The target is a heavy-metal-associated domain-containing protein from Balneolaceae.

Target sequence: MGSIEVYKTDVEDRVTAKSIVDTIRQSLPNCNPSFDLEDCDKVLRVESLNDEINESKIRNILQDYGYHMENLP

Starting antibody Fv, with each chain numbered sequentially: VH: QVQLVQSGAEVKKPGSSVKVSCKASGYSILQFITHWVRQAPGQGLEWIGWIFLLLGATEYNEKFKGKATITADESTNTAYMELSSLRSEDTAVYYCARGAPQIGPRYWGQGTLVTVSS VL: DIQMTQSPSTLSASVGDRVTITCRSSQSLLDSSGNNFLEWYQQKPGKAPKLLIYKAKYLISGVPARFSGSGSGTEFTLTISSLQPDDFATYYCFQLYSSPLTFGQGTKVEVK

The structures and binding effects here may be plausible, but all are computed, not measured.

Problem: In round 1, which way do light Tyr54 to Ser and light Ile60 to Val shift predicted affinity?

Solution: Downward; affinity likely drops. Tyr54, a framework residue, lies against the target's Gln63, Gly66 and Tyr67 and hydrogen bonds to the Tyr67 backbone. Serine keeps none of this, and light Lys55 also loses its salt bridge to target Asp10. Val60 sits more snugly against Gln63, but that apparently cannot make up for the missing ring. The starting design remains the parent, the best so far.

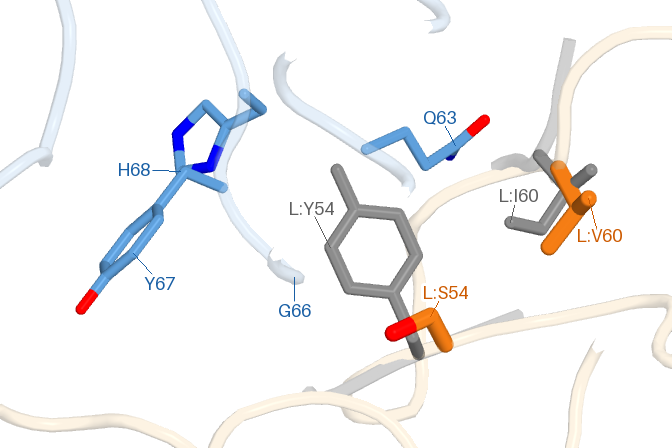
Light Tyr54 to Ser and Ile60 to Val near target Gln63, Gly66, Tyr67 and His68, with old side chains gray, new ones orange and the target blue. Throughout, dashed lines are the polar contacts of just the one model drawn; a bond that most other predictions lack is treated as absent in the text.

Problem: Is the light Ser33 to Val variant expected to hold the target more tightly?

Solution: Seemingly not; its modelled grip stays similar. Ser33 in CDR-L1 only grazes target Glu12, and valine makes no lasting contact, so there was probably little to lose. The parent stays.

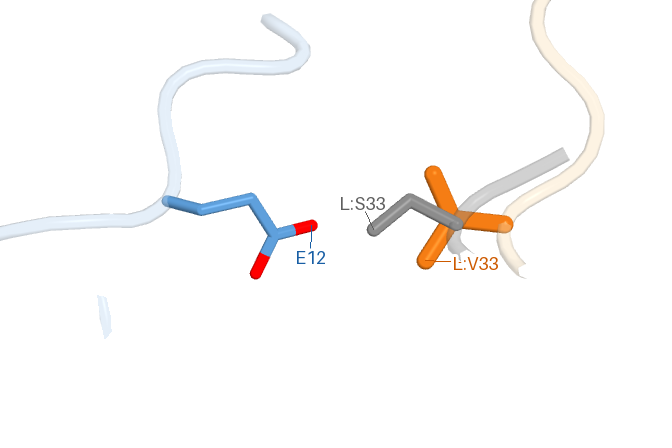
Light Ser33 to Val beside target Glu12.

Problem: Do heavy Gln102 to Lys and light Asn35 to Lys sacrifice predicted binding strength?

Solution: No, computed strength improves. In CDR-H3, Gln102 rests on target Gly66 and Tyr67; lysine keeps the Tyr67 contact and forms a salt bridge with Glu12. In CDR-L1, Asn35 has no stable partner, whereas Lys35 lies against target Asp10 and pairs with its charge. Long, positive side chains seem to suit this acidic loop, though we cannot divide the credit between them. Both go into the new parent.

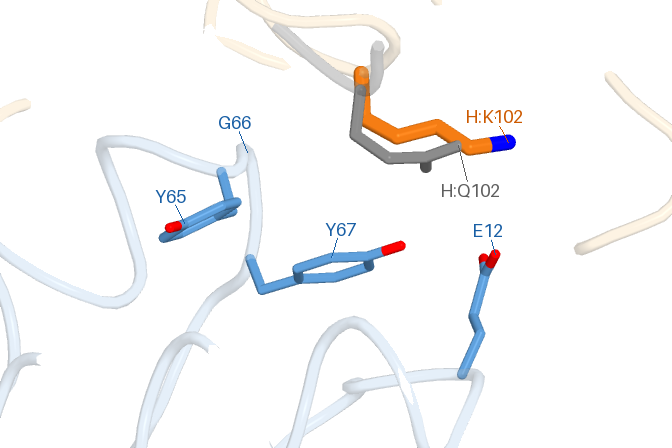
Heavy Gln102 to Lys with target Glu12, Tyr65, Gly66 and Tyr67.

Problem: Is predicted binding preserved, improved or reduced following heavy Ile103 to Tyr and light Ser33 to His?

Solution: Sharply reduced, in the model. In the parent, Ile103 of CDR-H3 sits on target Gly66 and Ser33 skims Glu12. The variant has no reliable placement on the target. A bulky ring may not fit against the glycine backbone, but the histidine could also be responsible. Neither is kept.

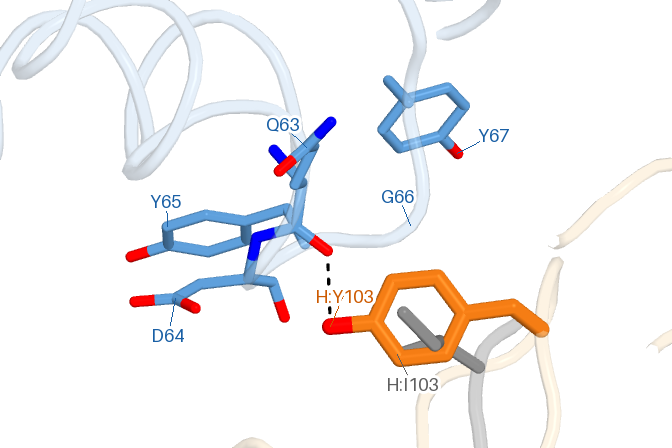
Heavy Ile103 to Tyr beside target Gln63 through Tyr67.

Problem: Will the target be bound less tightly in the model after heavy Leu30 to Lys?

Solution: No, about equally tightly, by prediction. Neither residue at this CDR-H1 position makes sustained contact with the target, so the new charge has no evident partner. The parent keeps its leucine.

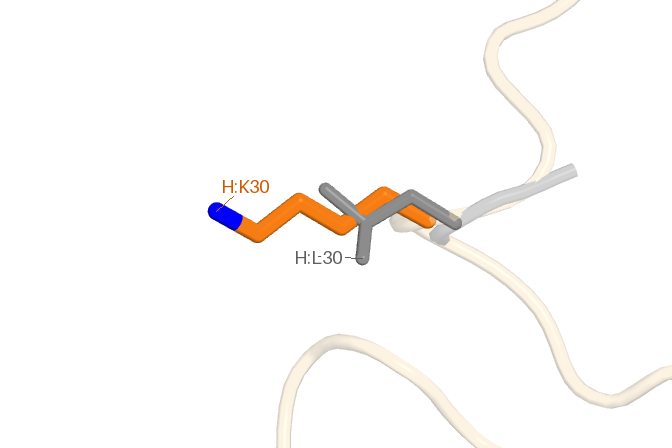
Heavy Leu30 to Lys, with no target residue near enough to draw.

Problem: In which direction do heavy Ala100 to Val and light Tyr58 to Arg move predicted affinity?

Solution: Downward; affinity likely falls a long way. Ala100 in CDR-H3 nestles against target Tyr65, and Tyr58 in CDR-L2 against His68. With both replaced, the binding position becomes uncertain. Valine may crowd a tight spot, or arginine may be a poor stand-in for the ring beside the histidine. Both are discarded.

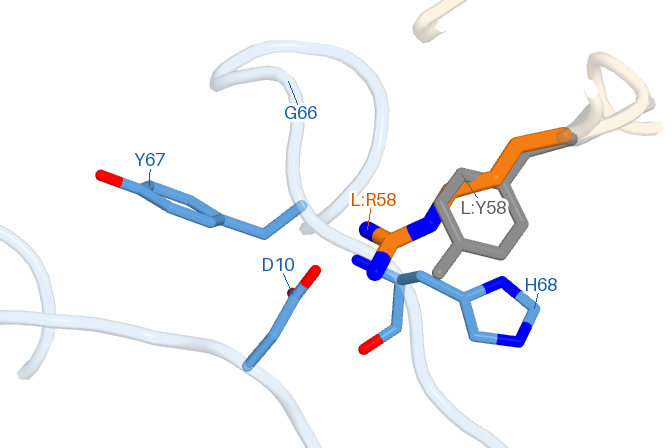
Light Tyr58 to Arg, overlaid on the parent's pose, near target Asp10, Gly66, Tyr67 and His68.

Problem: Should the variant with heavy Tyr107 to Phe and light Tyr58 to Phe hold on more tightly in the model?

Solution: Seemingly not; its predicted grip loosens greatly. Each substitution removes only a hydroxyl. Phe58 still meets target His68, but Phe107 in CDR-H3 loses the tyrosine's hydrogen bond to target Asp64 and most of its packing there. Target Asn60 also trades a hydrogen bond with heavy Arg106 for one with light Ser61. The lost bond to Asp64 is the likeliest cause, though it is not tested alone. The parent stands.

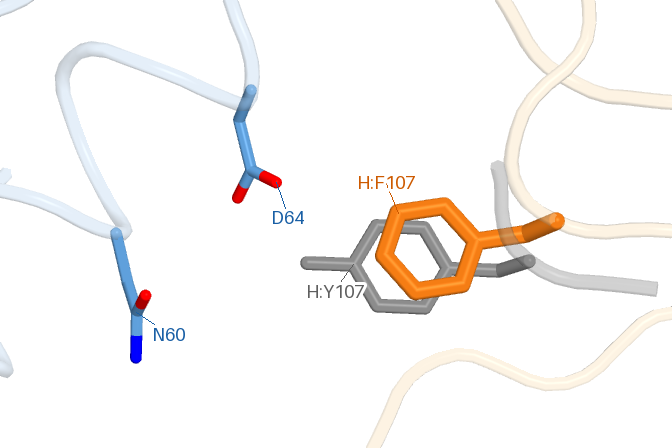
Heavy Tyr107 to Phe with target Asn60 and Asp64.

Problem: Does light Ile60 to Gln cost any predicted binding strength?

Solution: Yes, a great deal of computed strength is sacrificed. Ile60 only brushes target Gln63, yet the glutamine variant finds no dependable binding position. So slight a contact does not explain the result; perhaps a hydrophobic side chain here supports the shape of CDR-L2. Isoleucine stays.

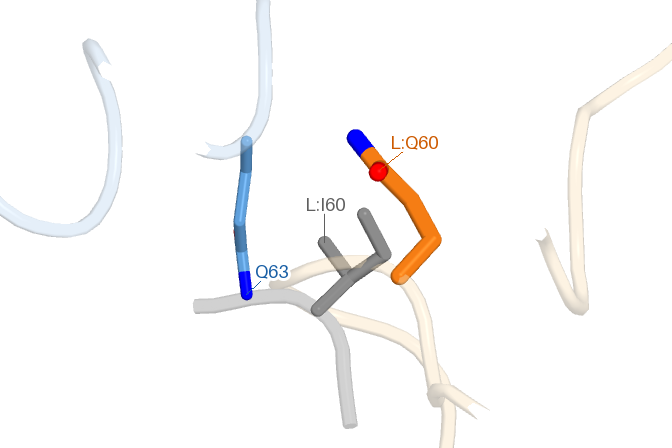
Light Ile60 to Gln beside target Gln63.

Problem: After light Ser61 to Leu, is modelled binding preserved, improved or reduced?

Solution: Improved, the prediction says. Ser61 in CDR-L2 hydrogen bonds to target Gln63 through its backbone. Leucine keeps that bond and extends along the target's helix to pack against Ser56 and Asn60. Covering more surface while keeping the existing bond plausibly accounts for the gain. Leu61 joins the parent.

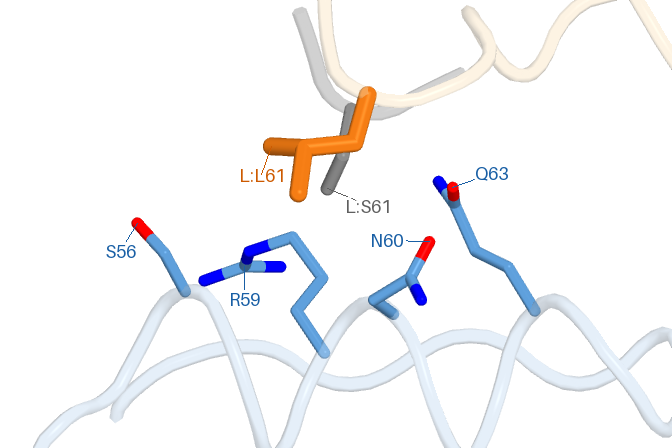
Light Ser61 to Leu with target Ser56, Arg59, Asn60 and Gln63.

Problem: Is the target expected to be bound less tightly after heavy Phe32 to Gly and light Ser33 to Gly?

Solution: Yes, less tightly, as modelled. Phe32 in CDR-H1 covers target Asp64 and Tyr65, and glycine leaves that patch bare. Gly33 gives up only a glancing touch on Glu12. Since valine was tolerated at light position 33, the missing phenyl ring is the stronger suspect. The parent is unchanged.

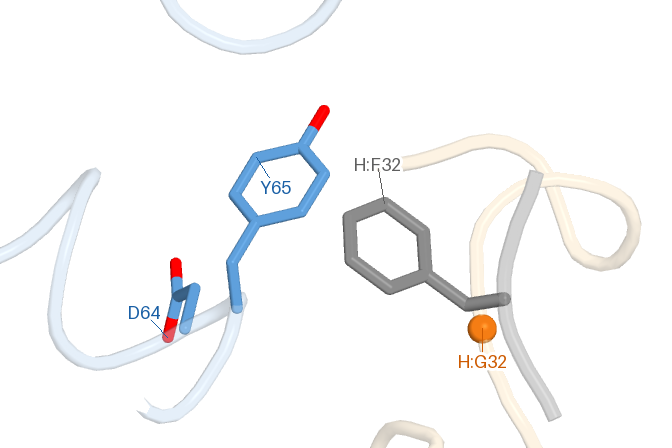
Heavy Phe32 to Gly with target Asp64 and Tyr65.

Problem: Which way does heavy Ile103 to Asp push predicted affinity?

Solution: Downward; affinity likely drops steeply. Isoleucine offers a nonpolar surface to target Gly66, while the aspartate variant cannot be placed with confidence. A carboxylate would be costly to bury here and might be repelled by nearby target Asp64. Together with the tyrosine variant, this suggests a preference for a medium-sized hydrophobic side chain. Ile103 is retained.

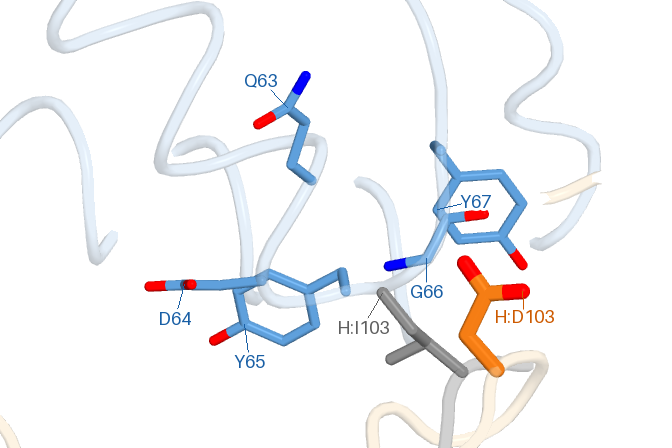
Heavy Ile103 to Asp beside target Gln63 through Tyr67.

Problem: Is a tighter hold predicted for the variant with heavy Phe52 to Asn and heavy Leu54 to Lys?

Solution: Seemingly yes; the modelled grip tightens. Neither original CDR-H2 residue engages the target consistently. Asn52 does not either, and Lys54 only just reaches target Ser19, so the contacts do not explain the gain. Replacing unused hydrophobic side chains with polar ones may benefit the loop itself. Both are carried forward.

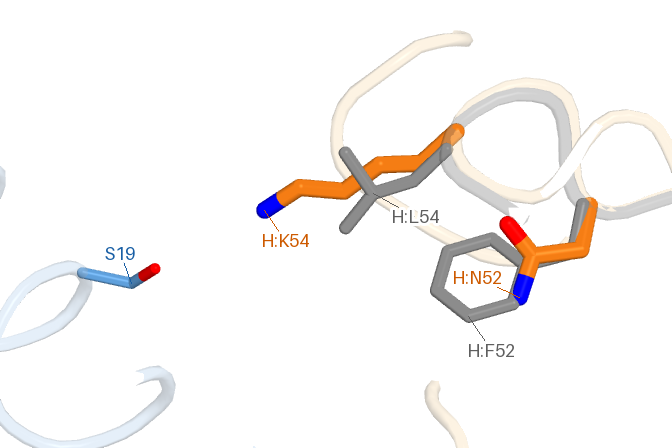
Heavy Leu54 to Lys and Phe52 to Asn near target Ser19.

Problem: Do heavy Arg106 to Pro and light Tyr58 to Phe give up predicted binding strength?

Solution: Yes, computed strength suffers badly. Arg106 in CDR-H3 forms a salt bridge with target Asp64 and a hydrogen bond to Asn60, and proline can make neither. Light Leu59 also loses its backbone bond to target Gln63, and light Leu61 slips off Asn60, although heavy Ile103 gains contact with Gln63. Phe58 still rests on His68, which points toward the arginine's removal as the main cost. Neither substitution is adopted.

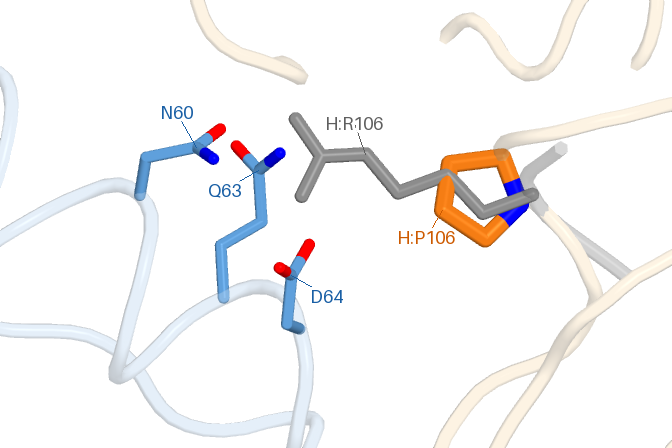
Heavy Arg106 to Pro with target Asn60, Gln63 and Asp64.

Problem: Following heavy Arg106 to Gln and light Tyr54 to Arg, is predicted binding preserved, improved or reduced?

Solution: Greatly reduced, by computation. No trustworthy pose emerges, so the new contacts are unknown. Glutamine lacks the charge that pairs with target Asp64, and arginine lacks the ring that spans Gln63, Gly66 and Tyr67. Either loss could matter, and the parent carries on.

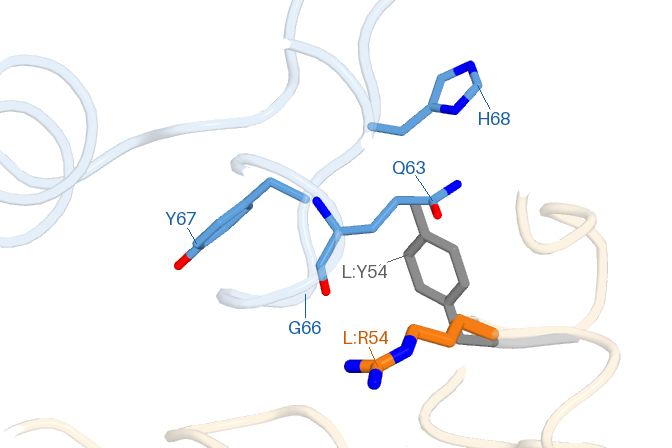
Light Tyr54 to Arg, overlaid on the parent's pose, near target Gln63, Gly66, Tyr67 and His68.

Problem: Will the modelled complex be looser after heavy Lys102 to Met and heavy Arg106 to Leu?

Solution: Yes, much looser, by prediction. In this parent Lys102 simply packs against target Tyr67, and methionine does the same while adding Gly66. Leu106, however, merely skims Gln63 and Asp64, without the arginine's polar bonds. Light Lys35 also loses its salt bridge to Asp10, and light Leu59 its bond to Gln63. Every Arg106 replacement has fared poorly, suggesting that it anchors the interface, though each came with another substitution. The parent stays.

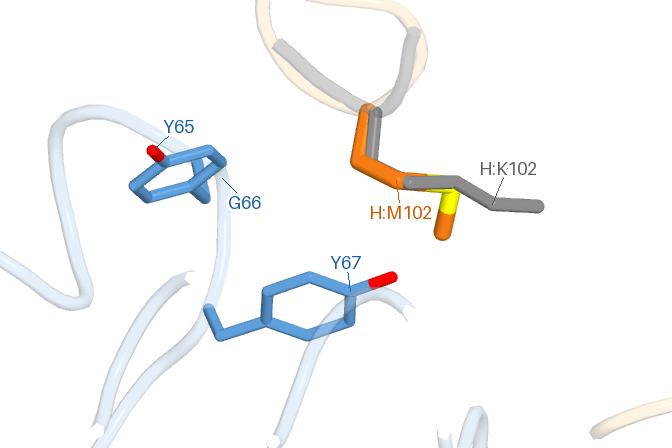
Heavy Lys102 to Met with target Tyr65, Gly66 and Tyr67.

Problem: In which direction does light Tyr54 to Val shift predicted affinity?

Solution: Downward; affinity likely drops. Valine is hydrophobic but apparently too short to reach target Gln63, Gly66 and Tyr67, and it has no hydroxyl to offer the Tyr67 backbone. Heavy Lys102 picks up contact with Gly66, but light Lys55 loses its salt bridge to Asp10, as in round 1. This lone substitution shows that the tyrosine matters in itself, and hints that it positions its neighbor. Tyr54 stays.

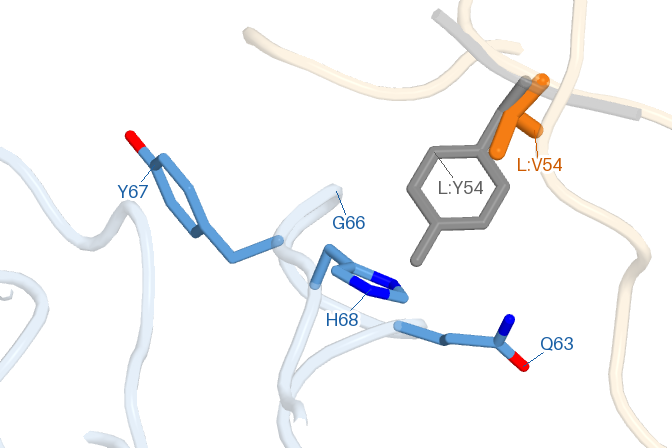
Light Tyr54 to Val with target Gln63, Gly66, Tyr67 and His68.

Problem: Is the variant with light Tyr54 to Ile and light Lys55 to Tyr expected to grip more tightly?

Solution: Seemingly not; its predicted hold is far weaker. Isoleucine, like valine, loses the tyrosine's contacts, and heavy Lys102 again settles against target Gly66. Tyr55 in CDR-L2 keeps a hydrogen bond to the Gly66 backbone but has no charge to pair with Asp10. Moving the ring along by one position does not appear to replace it. Both are dropped.

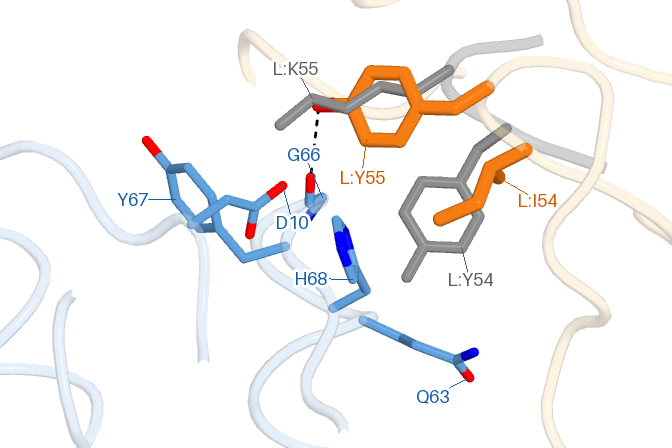
Light Lys55 to Tyr and Tyr54 to Ile with target Asp10, Gln63, Gly66, Tyr67 and His68.

The best design overall is the parent from round 12, which carries heavy Phe52 to Asn, Leu54 to Lys and Gln102 to Lys, plus light Asn35 to Lys and Ser61 to Leu. Its modelled interface is confident, and it is predicted to bind far better than the starting design.

Final sequence: VH: QVQLVQSGAEVKKPGSSVKVSCKASGYSILQFITHWVRQAPGQGLEWIGWINLKLGATEYNEKFKGKATITADESTNTAYMELSSLRSEDTAVYYCARGAPKIGPRYWGQGTLVTVSS VL: DIQMTQSPSTLSASVGDRVTITCRSSQSLLDSSGKNFLEWYQQKPGKAPKLLIYKAKYLILGVPARFSGSGSGTEFTLTISSLQPDDFATYYCFQLYSSPLTFGQGTKVEVK

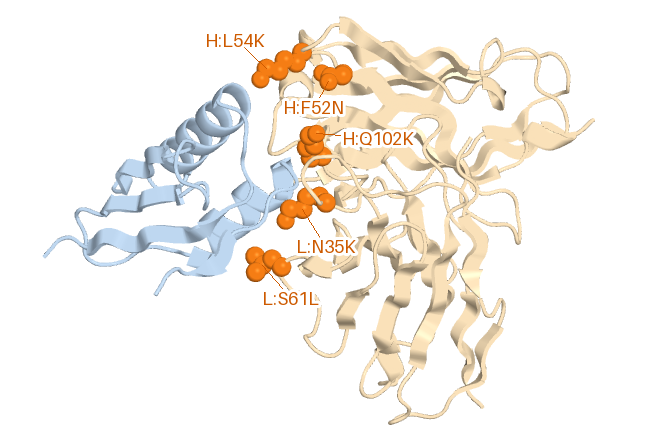
The whole final complex, with the target pale blue, the binder pale orange and the side chains that differ from the start as orange spheres.

Against this target, the predictions favor a binder that holds the helix from Ser56 to Tyr65 and the loop that follows. Target Asp64 wants positive charges and a hydrogen bond donor, supplied by heavy Arg98, Arg106 and Tyr107. Target Tyr65 is covered by the ring of heavy Phe32 and the small heavy Ala100. Along the helix, light Leu61 adds packing on Ser56 and Asn60, and the backbones of light Leu59 and Leu61 bond to Gln63.

On the Gly66 to His68 loop, the models prefer tyrosine at light 54, a medium-sized hydrophobic residue at heavy 103 and, less certainly, a ring at light 58. The acidic Asp10 is met by lysines at light 35 and 55. Heavy Lys102 lies on Tyr67, though its salt bridge to Glu12 does not persist in the final model.

The predictions argue against removing Asp64's polar partners, shrinking light Tyr54 or heavy Phe32, putting an acid at heavy 103, or swapping light Ile60 for glutamine. The computed gains come from the edges of the interface, with these central contacts left intact.